# A nanobody against a Helicobacteraceae pyrophosphokinase

A tryptophan on one of the target's helices offered the broadest ring in this site, among phenylalanines, leucines, a methionine and several charged side chains. The target was 2-amino-4-hydroxy-6-hydroxymethyldihydropteridine pyrophosphokinase, an enzyme of folate synthesis, from Helicobacteraceae.

Target sequence: MIIAPLGENRALCYDKFFPSPFRPSSKRYEVVIGVGGNLGEVPRSLQGLFRALQKAKRVDIISTSPLYYNPAFGYTEQAPFYNATMRLGWSGGYGEFFAYTSYLERRFGRPRKRAFKNAPRSLDIDILFFDGMKIKTPSLTIPHPCWAERDFVLIPLMLDS

Starting nanobody: EVQLLESGGGLVQAGDSLRLSCAASGRSIELYAMGWFRQAPGKEREFVAAISGLVGITYYADSVKGRFTISRDNAKNTVYLQMNSLKPEDTAIYYCAAHSRILLPNPESMGNAHYWGQGTQVTVSS

Co-folded model of the target and the binder:
Amino acid sequence: MIIAPLGENRALCYDKFFPSPFRPSSKRYEVVIGVGGNLGEVPRSLQGLFRALQKAKRVDIISTSPLYYNPAFGYTEQAPFYNATMRLGWSGGYGEFFAYTSYLERRFGRPRKRAFKNAPRSLDIDILFFDGMKIKTPSLTIPHPCWAERDFVLIPLMLDS
Amino acid sequence: EVQLLESGGGLVQAGDSLRLSCAASGRSIELYAMGWFRQAPGKEREFVAAISGLVGITYYADSVKGRFTISRDNAKNTVYLQMNSLKPEDTAIYYCAAHSRILLPNPESMGNAHYWGQGTQVTVSS
């Protein structure tokens, strides 16, 4: 993994899959997800996620950002985060995609019980955009309501391949 | 896949205005950064203007600032370049570009756009 420091305990990290080269998709929808975690296996978990998405027939991987290493909020003892974005082709609907990303979170990022707000998590997947759609249900808001407020989203979005 | 088709080029006199259009098909461009480049005979293709996806942050080459305006109409899946106070130096083939990236770290990154149109000729006579 190649590391490019950005100061203030932040870095760009480059590995086999983050970033990936651009590949177009013919799937019905283009979707953008934010992925990340702060337990010590995060780059390995994200590589596993990438391989699982490569094998999924309903998914094309269009592009990924580098990994963005950044400080955790709220606790000085909490490990820093690795964050990235992934642009995907998807053949299903948004409800099916939400169920699928929830499954992937459990598979690759098994959450531990939290002791405190913002306690360490193994992997999170946020749906940022689902084409140009605007979706609001009790369990799902797209575009993600905080996408424009988070450096760990904005920096990867600017560096997506 | 995104397909881009430029239109609106032509022959005009110095000082005139012209509006270029770039119609996109295949996918919505709302989540794409869009740009215009131009290439004069015997010169390298150069950046003219870009607009980010979503919020529409705009970028301009110094040579066109204050004279050219990039805009987008997501309902028509189209990007425009309004060119005012045209000069003979603006004579070129103008190309539309689309990058799947939503946000641009700098305008030069549009040079790596994934989709390009065929171009439209603009000729400005003195």

Residues are numbered sequentially along each chain, without an antibody numbering scheme. All structures were computed, and each change in binding reflects a model's assessment of the interface rather than a measurement.

At the start, the nanobody's CDR1 lay along the target's Ser25 to Glu30 stretch and Asp131. CDR2 reached that tryptophan, Trp147, while CDR3 ran from the target's Phe22 to its Leu157 and Met158. Each round made one or more swaps in the nanobody and was compared with the parent sequence, the best design up to then.

## Round 1: L103W + L104Y + P105T + Y115F

The variant carrying L103W + L104Y + P105T + Y115F ranked far lower than the parent sequence. In CDR3, Leu103 had rested against the target's Leu157 and Met158, Pro105 had covered Met158, and Leu104 had only grazed it. Tyr115 had met the target's Phe22. The variant could not be placed reliably, so its contacts were unknown. Added bulk and the loss of proline's rigidity were plausible causes, but no swap could be singled out.

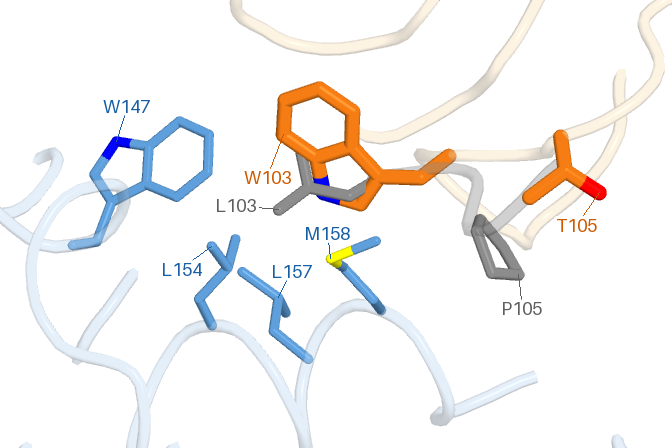
L103W and P105T near the target's Trp147, Leu154, Leu157 and Met158, with old side chains gray, new ones orange and target residues blue. The close-ups each come from a single predicted structure, whose polar contacts are dashed; the text goes by what most predictions agree on, which may be fewer bonds.

## Round 2: R27T + L31F + L54F + Y115R

R27T + L31F + L54F + Y115R was predicted to be severely damaging. Arg27 in CDR1 had formed a salt bridge with the target's Glu30 and hydrogen bonds to the backbone of its Ser25 and Lys27, which a short, neutral threonine could hardly reproduce. Leu31 and Leu54 had shared the target's Phe129, and Tyr115 had leaned on Phe22. With no dependable binding mode, the damage could not be apportioned.

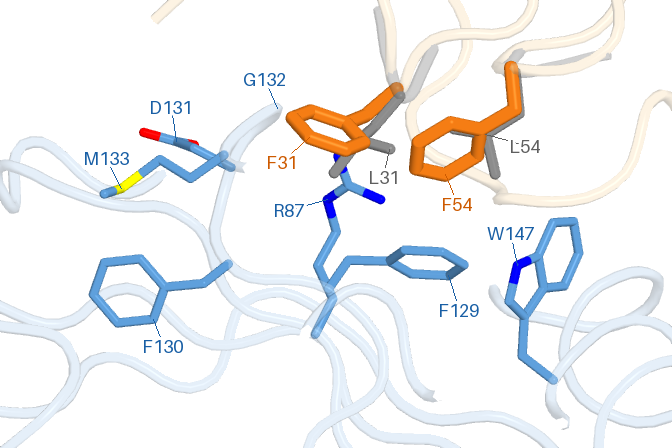
L31F and L54F, laid onto the earlier design's pose, near the target's Arg87, Phe129, Asp131 and Trp147.

## Round 3: R27H + H99D + S100Y + L104H

Together, R27H + H99D + S100Y + L104H were expected to reduce affinity sharply. The set removed the Arg27 salt bridge and put a large ring in place of Ser100, which had sat against the target's Phe22 and Arg87. His99 and Leu104 had been marginal contacts, although an aspartate at 99 might have been repelled by the target's nearby Asp160. The complex was too uncertain to test these ideas.

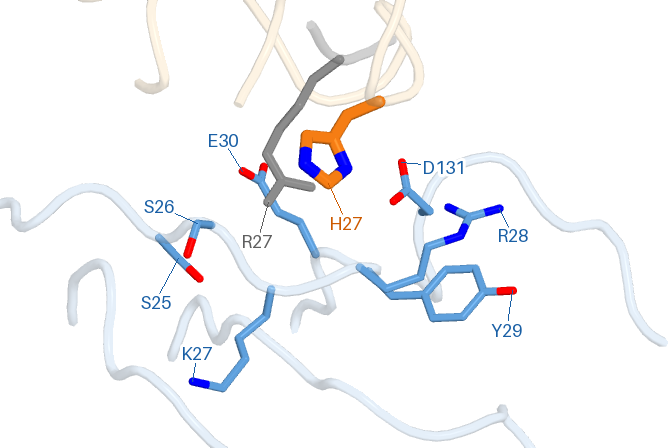
R27H beside the target's Ser25 to Glu30 stretch and Asp131.

## Round 4: Y32H

The single swap Y32H ranked much lower. Tyr32 in CDR1 had both lain against the target's Glu30 and hydrogen-bonded to it. Histidine can also donate a hydrogen bond, but it probably fell short of where the tyrosine hydroxyl had reached. No trustworthy placement emerged to check this.

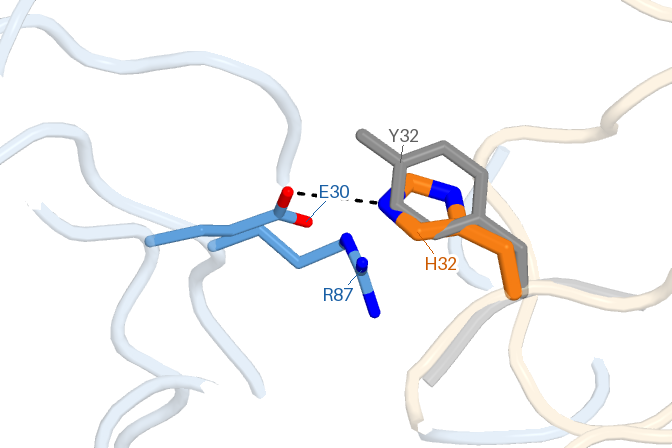
Y32H with the target's Glu30 and Arg87.

## Round 5: Y115W

A large loss of affinity was predicted for Y115W. Tryptophan kept the tyrosine's contact with the target's Phe22, but elsewhere in CDR3, Pro105 came away from the target's Met158. The larger ring may have shifted the loop, though that modest change did not fully explain so large a drop.

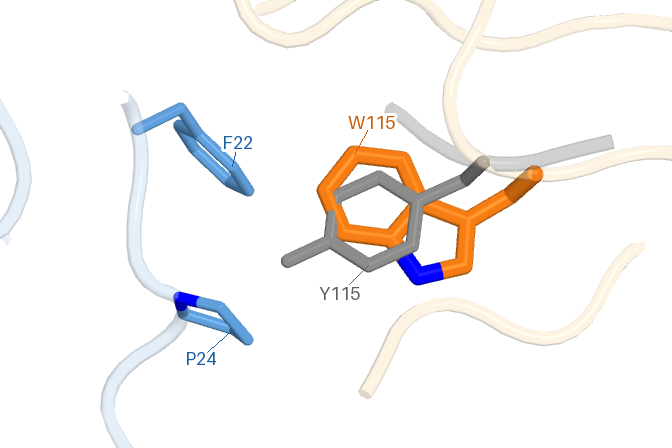
Y115W with the target's Phe22 and Pro24.

## Round 6: L31S

L31S was predicted to be highly damaging. Leu31 in CDR1 had nestled against the target's Phe129 and Asp131, and the serine variant had no convincing docked position. A small polar side chain presumably left the phenylalanine ring without part of its hydrophobic cover.

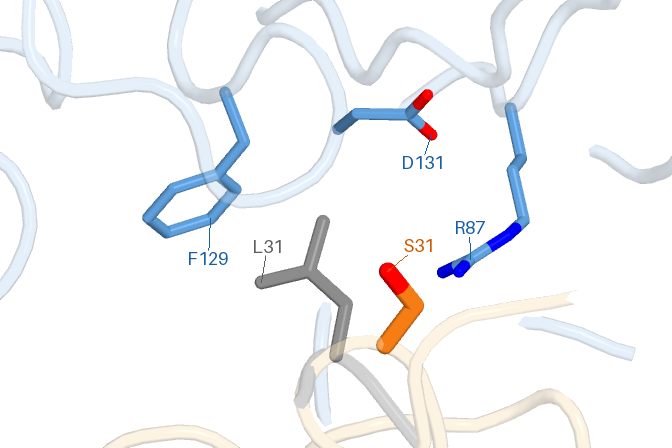
L31S, laid onto the earlier design's pose, with the target's Arg87, Phe129 and Asp131.

## Round 7: L54F

On its own, L54F was expected to enhance affinity, and it became part of the parent sequence. Leu54 in CDR2 had touched the target's Phe129 and Trp147. Phenylalanine kept both and reached Pro143, suggesting that a flat ring filled this aromatic, proline-lined patch better. Elsewhere, Arg27 gained a hydrogen bond to the backbone of the target's Arg28, Leu31 met the target's Glu30, and Arg101 settled against Asp160. The same swap had been present in round 2, where its companions had apparently masked any benefit.

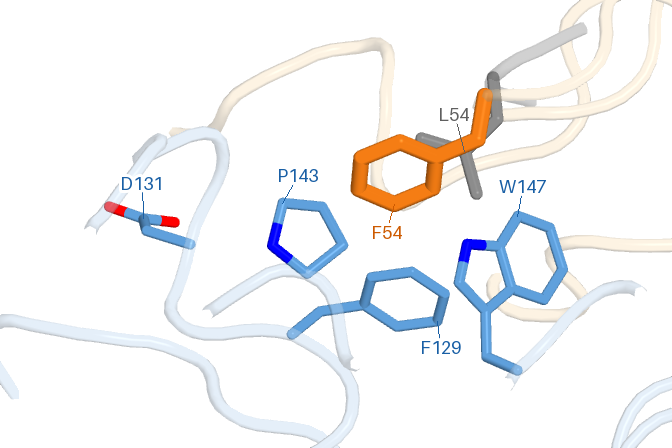
L54F among the target's Phe129, Asp131, Pro143 and Trp147.

## Round 8: L31Y

With L31Y, the design ranked far below the new parent sequence. Leu31 had been tucked among the target's Glu30, Phe129 and Asp131, with its backbone hydrogen-bonded to Arg87. The tyrosine variant could not be docked with any certainty. Since serine had also fared badly, the space seemed to suit a medium-sized nonpolar side chain.

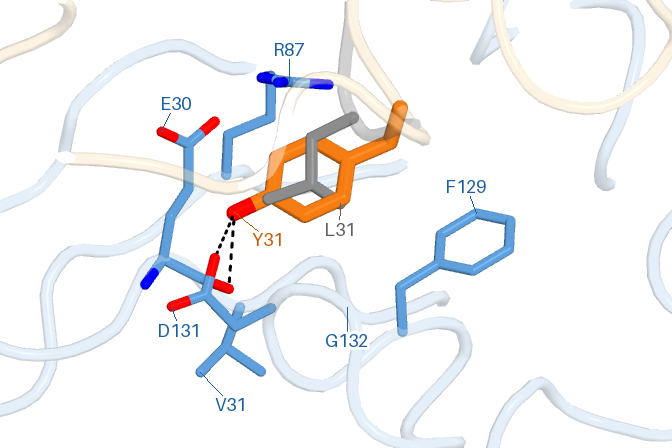
L31Y with the target's Glu30, Arg87, Phe129 and Asp131.

## Round 9: E30S

E30S was predicted to be tolerated, ranking about level, and the parent sequence stayed unchanged. The nanobody's own Glu30 only brushed the target's Gly132, as did serine. Phe54 traded the target's Trp147 for Gly132, and the recently gained contacts of Arg27 and Leu31 lapsed. This peripheral side chain seemed to contribute little.

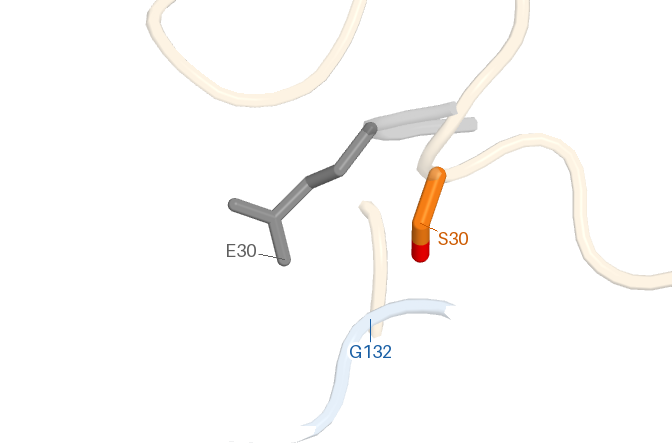
E30S next to the target's Gly132.

## Round 10: S100Q

S100Q ranked lower than the parent sequence. Glutamine preserved the contact with the target's Phe22 but lost Ser100's hold on Arg87, including the hydrogen bond from the nanobody backbone. Leu31 also left the target's Phe129, and Arg101 stopped resting against Asp160. The longer side chain probably pushed this part of CDR3 away from the surface.

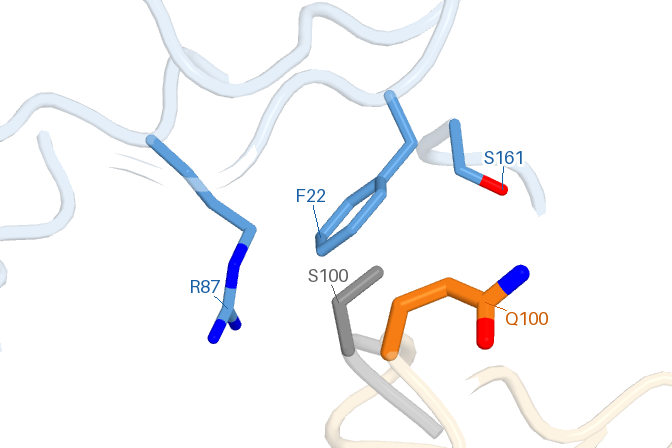
S100Q with the target's Phe22, Arg87 and Ser161.

## Round 11: Y32Q + F54L + I102L + Y115F

Affinity was expected to fall steeply with Y32Q + F54L + I102L + Y115F. The set removed the tyrosine that bonded to the target's Glu30, undid round 7, reshaped Ile102 against the target's Phe129 and took the hydroxyl off Tyr115. No reliable complex was obtained. Earlier rounds made positions 32 and 54 the suspects, but none of the swaps was isolated here.

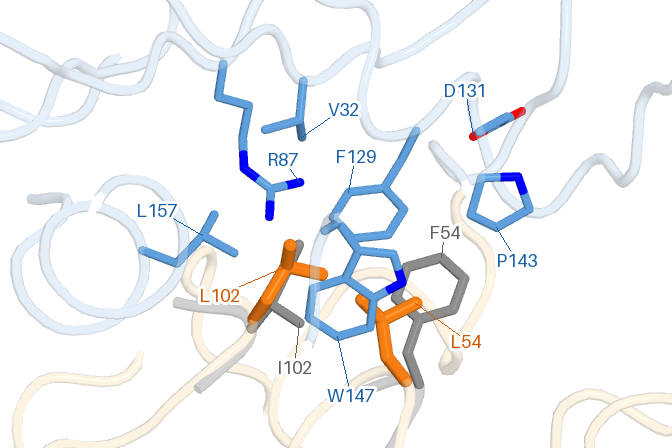
F54L and I102L, laid onto the earlier design's pose, near the target's Phe129, Pro143, Trp147 and Leu157.

## Round 12: L103F

The L103F variant dropped a long way in rank. Leu103 had fitted against the target's helical Leu154, Leu157 and Met158. Phenylalanine kept Leu157 and reached Trp147, but gave up Leu154 and Met158. A rigid ring seemed a poor match for this aliphatic surface, consistent with the tryptophan-bearing variant of round 1.

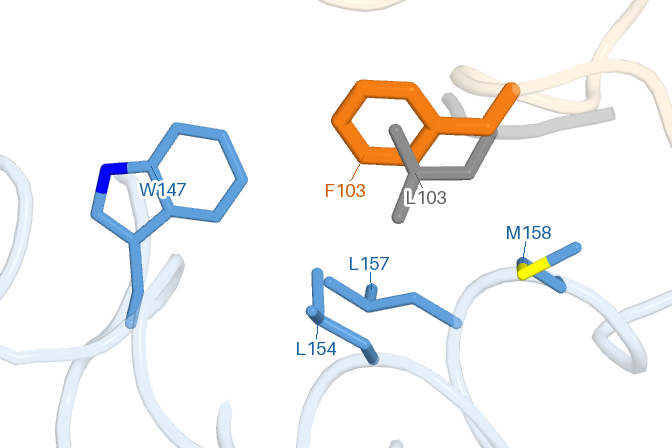
L103F with the target's Trp147, Leu154, Leu157 and Met158.

## Round 13: S28D

S28D was predicted to do major damage. Ser28 in CDR1 had only skimmed the target's Asp131 and Gly132. Aspartate made closer contact with Gly132 and hydrogen-bonded to its backbone, but it brought a negative charge next to Asp131. Repulsion probably outweighed the new bond, and Arg101 also ceased to lie against the target's Asp160.

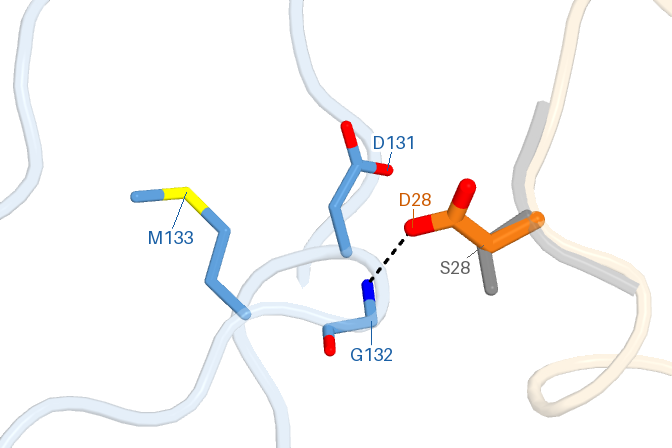
S28D with the target's Asp131, Gly132 and Met133.

## Round 14: V55L + R101N + L103V + N106S

The combination V55L + R101N + L103V + N106S was predicted to be advantageous, and all four swaps were carried forward. In CDR2, Leu55 kept valine's contact with the target's Trp147 and extended to Ala148. Asn101 no longer leaned on Asp160, but it retained arginine's hydrogen bonds to the backbone of the target's Met158 and Asp160 and added one to that of Leu157. Val103 held Leu157 and Met158 while releasing Leu154, and position 106 had no lasting contact before or after. Wider hydrophobic cover and an amide suited to backbone bonding could both have helped, but the credit belonged to the set.

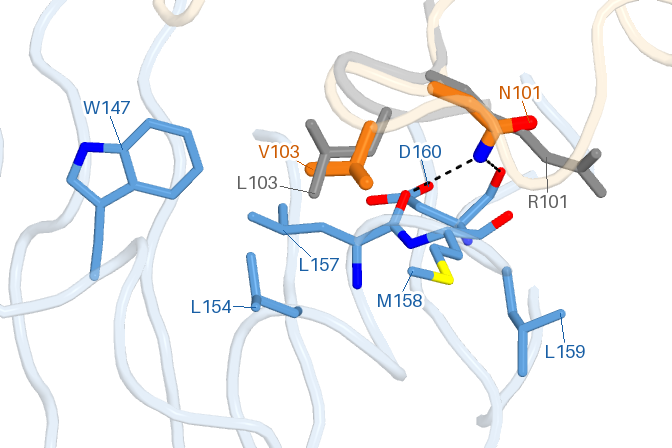
R101N and L103V beside the target's Trp147, Leu154 and Leu157 to Asp160.

## Round 15: R27H

Made alone, R27H ranked higher and was adopted into the parent sequence. Histidine gave up the salt bridge to the target's Glu30 and the bond to the Ser25 backbone. It still hydrogen-bonded to the backbone of the target's Lys27 and Arg28, now made a hydrogen bond to Glu30, and widened its contact to Tyr29 and Asp131.

Next door, the backbone of Ser28 bonded to the target's Asp131. In CDR3, His114 bonded to the backbone of the target's Ser161, while Asn101 closed on Met158 and lost its bonds to Leu157 and Asp160. A compact polar ring apparently seated CDR1 better than arginine had. Round 3 had included this swap, so its poor showing probably came from the other swaps or the earlier background.

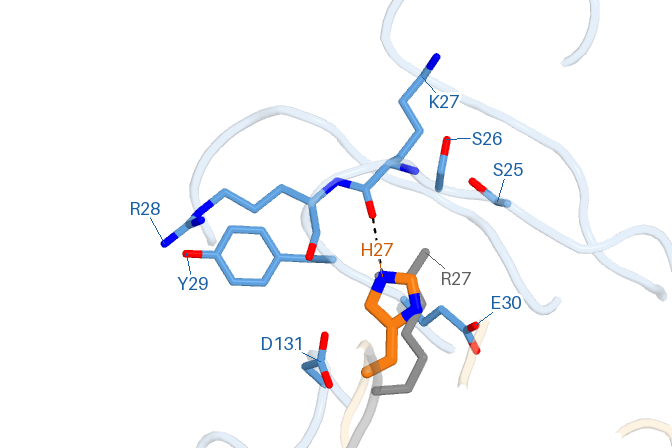
R27H against the target's Ser25 to Glu30 stretch and Asp131.

## The final design

The best design carried R27H + L54F + V55L + R101N + L103V + N106S. It ranked far higher than the starting nanobody, and its interface was predicted with confidence.

Final sequence: EVQLLESGGGLVQAGDSLRLSCAASGHSIELYAMGWFRQAPGKEREFVAAISGFLGITYYADSVKGRFTISRDNAKNTVYLQMNSLKPEDTAIYYCAAHSNIVLPSPESMGNAHYWGQGTQVTVSS

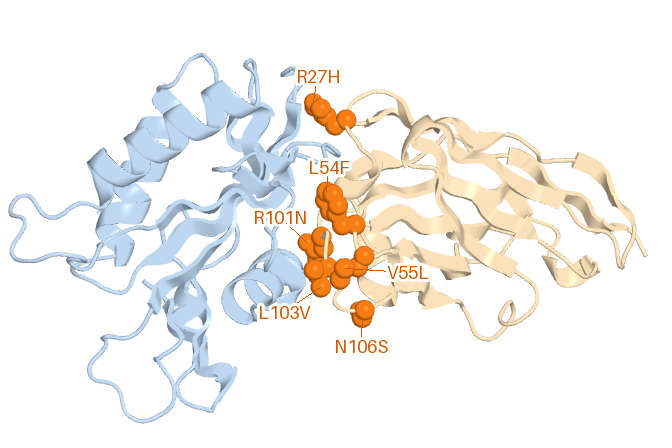
The final complex, with the target pale blue, the nanobody pale orange and side chains that differ from the start as orange spheres.

## What this target wants

The predictions favored close hydrophobic cover of the target's Phe129, Pro143 and Trp147, supplied by the nanobody's Leu31, Phe54, Leu55 and Ile102. Position 54 gained from an aromatic ring, whereas position 31 preferred leucine to both serine and tyrosine. Against the target's Leu157 and Met158, they favored a modest aliphatic side chain at 103, with Pro105 alongside and a hydrogen-bond donor at 101.

Around the target's Glu30, His27 and Tyr32 provided rings that could also hydrogen-bond, and the salt bridge was dispensable. The small Ser100 let the backbone reach the target's Arg87, while His114 and Tyr115 covered Phe22.

The predictions argued against a negative charge at 28 beside the target's Asp131, a shorter ring at 32, and extra bulk at 31, 100, 103 or 115. They favored side chains that extended a contact while leaving the neighboring ones largely in place.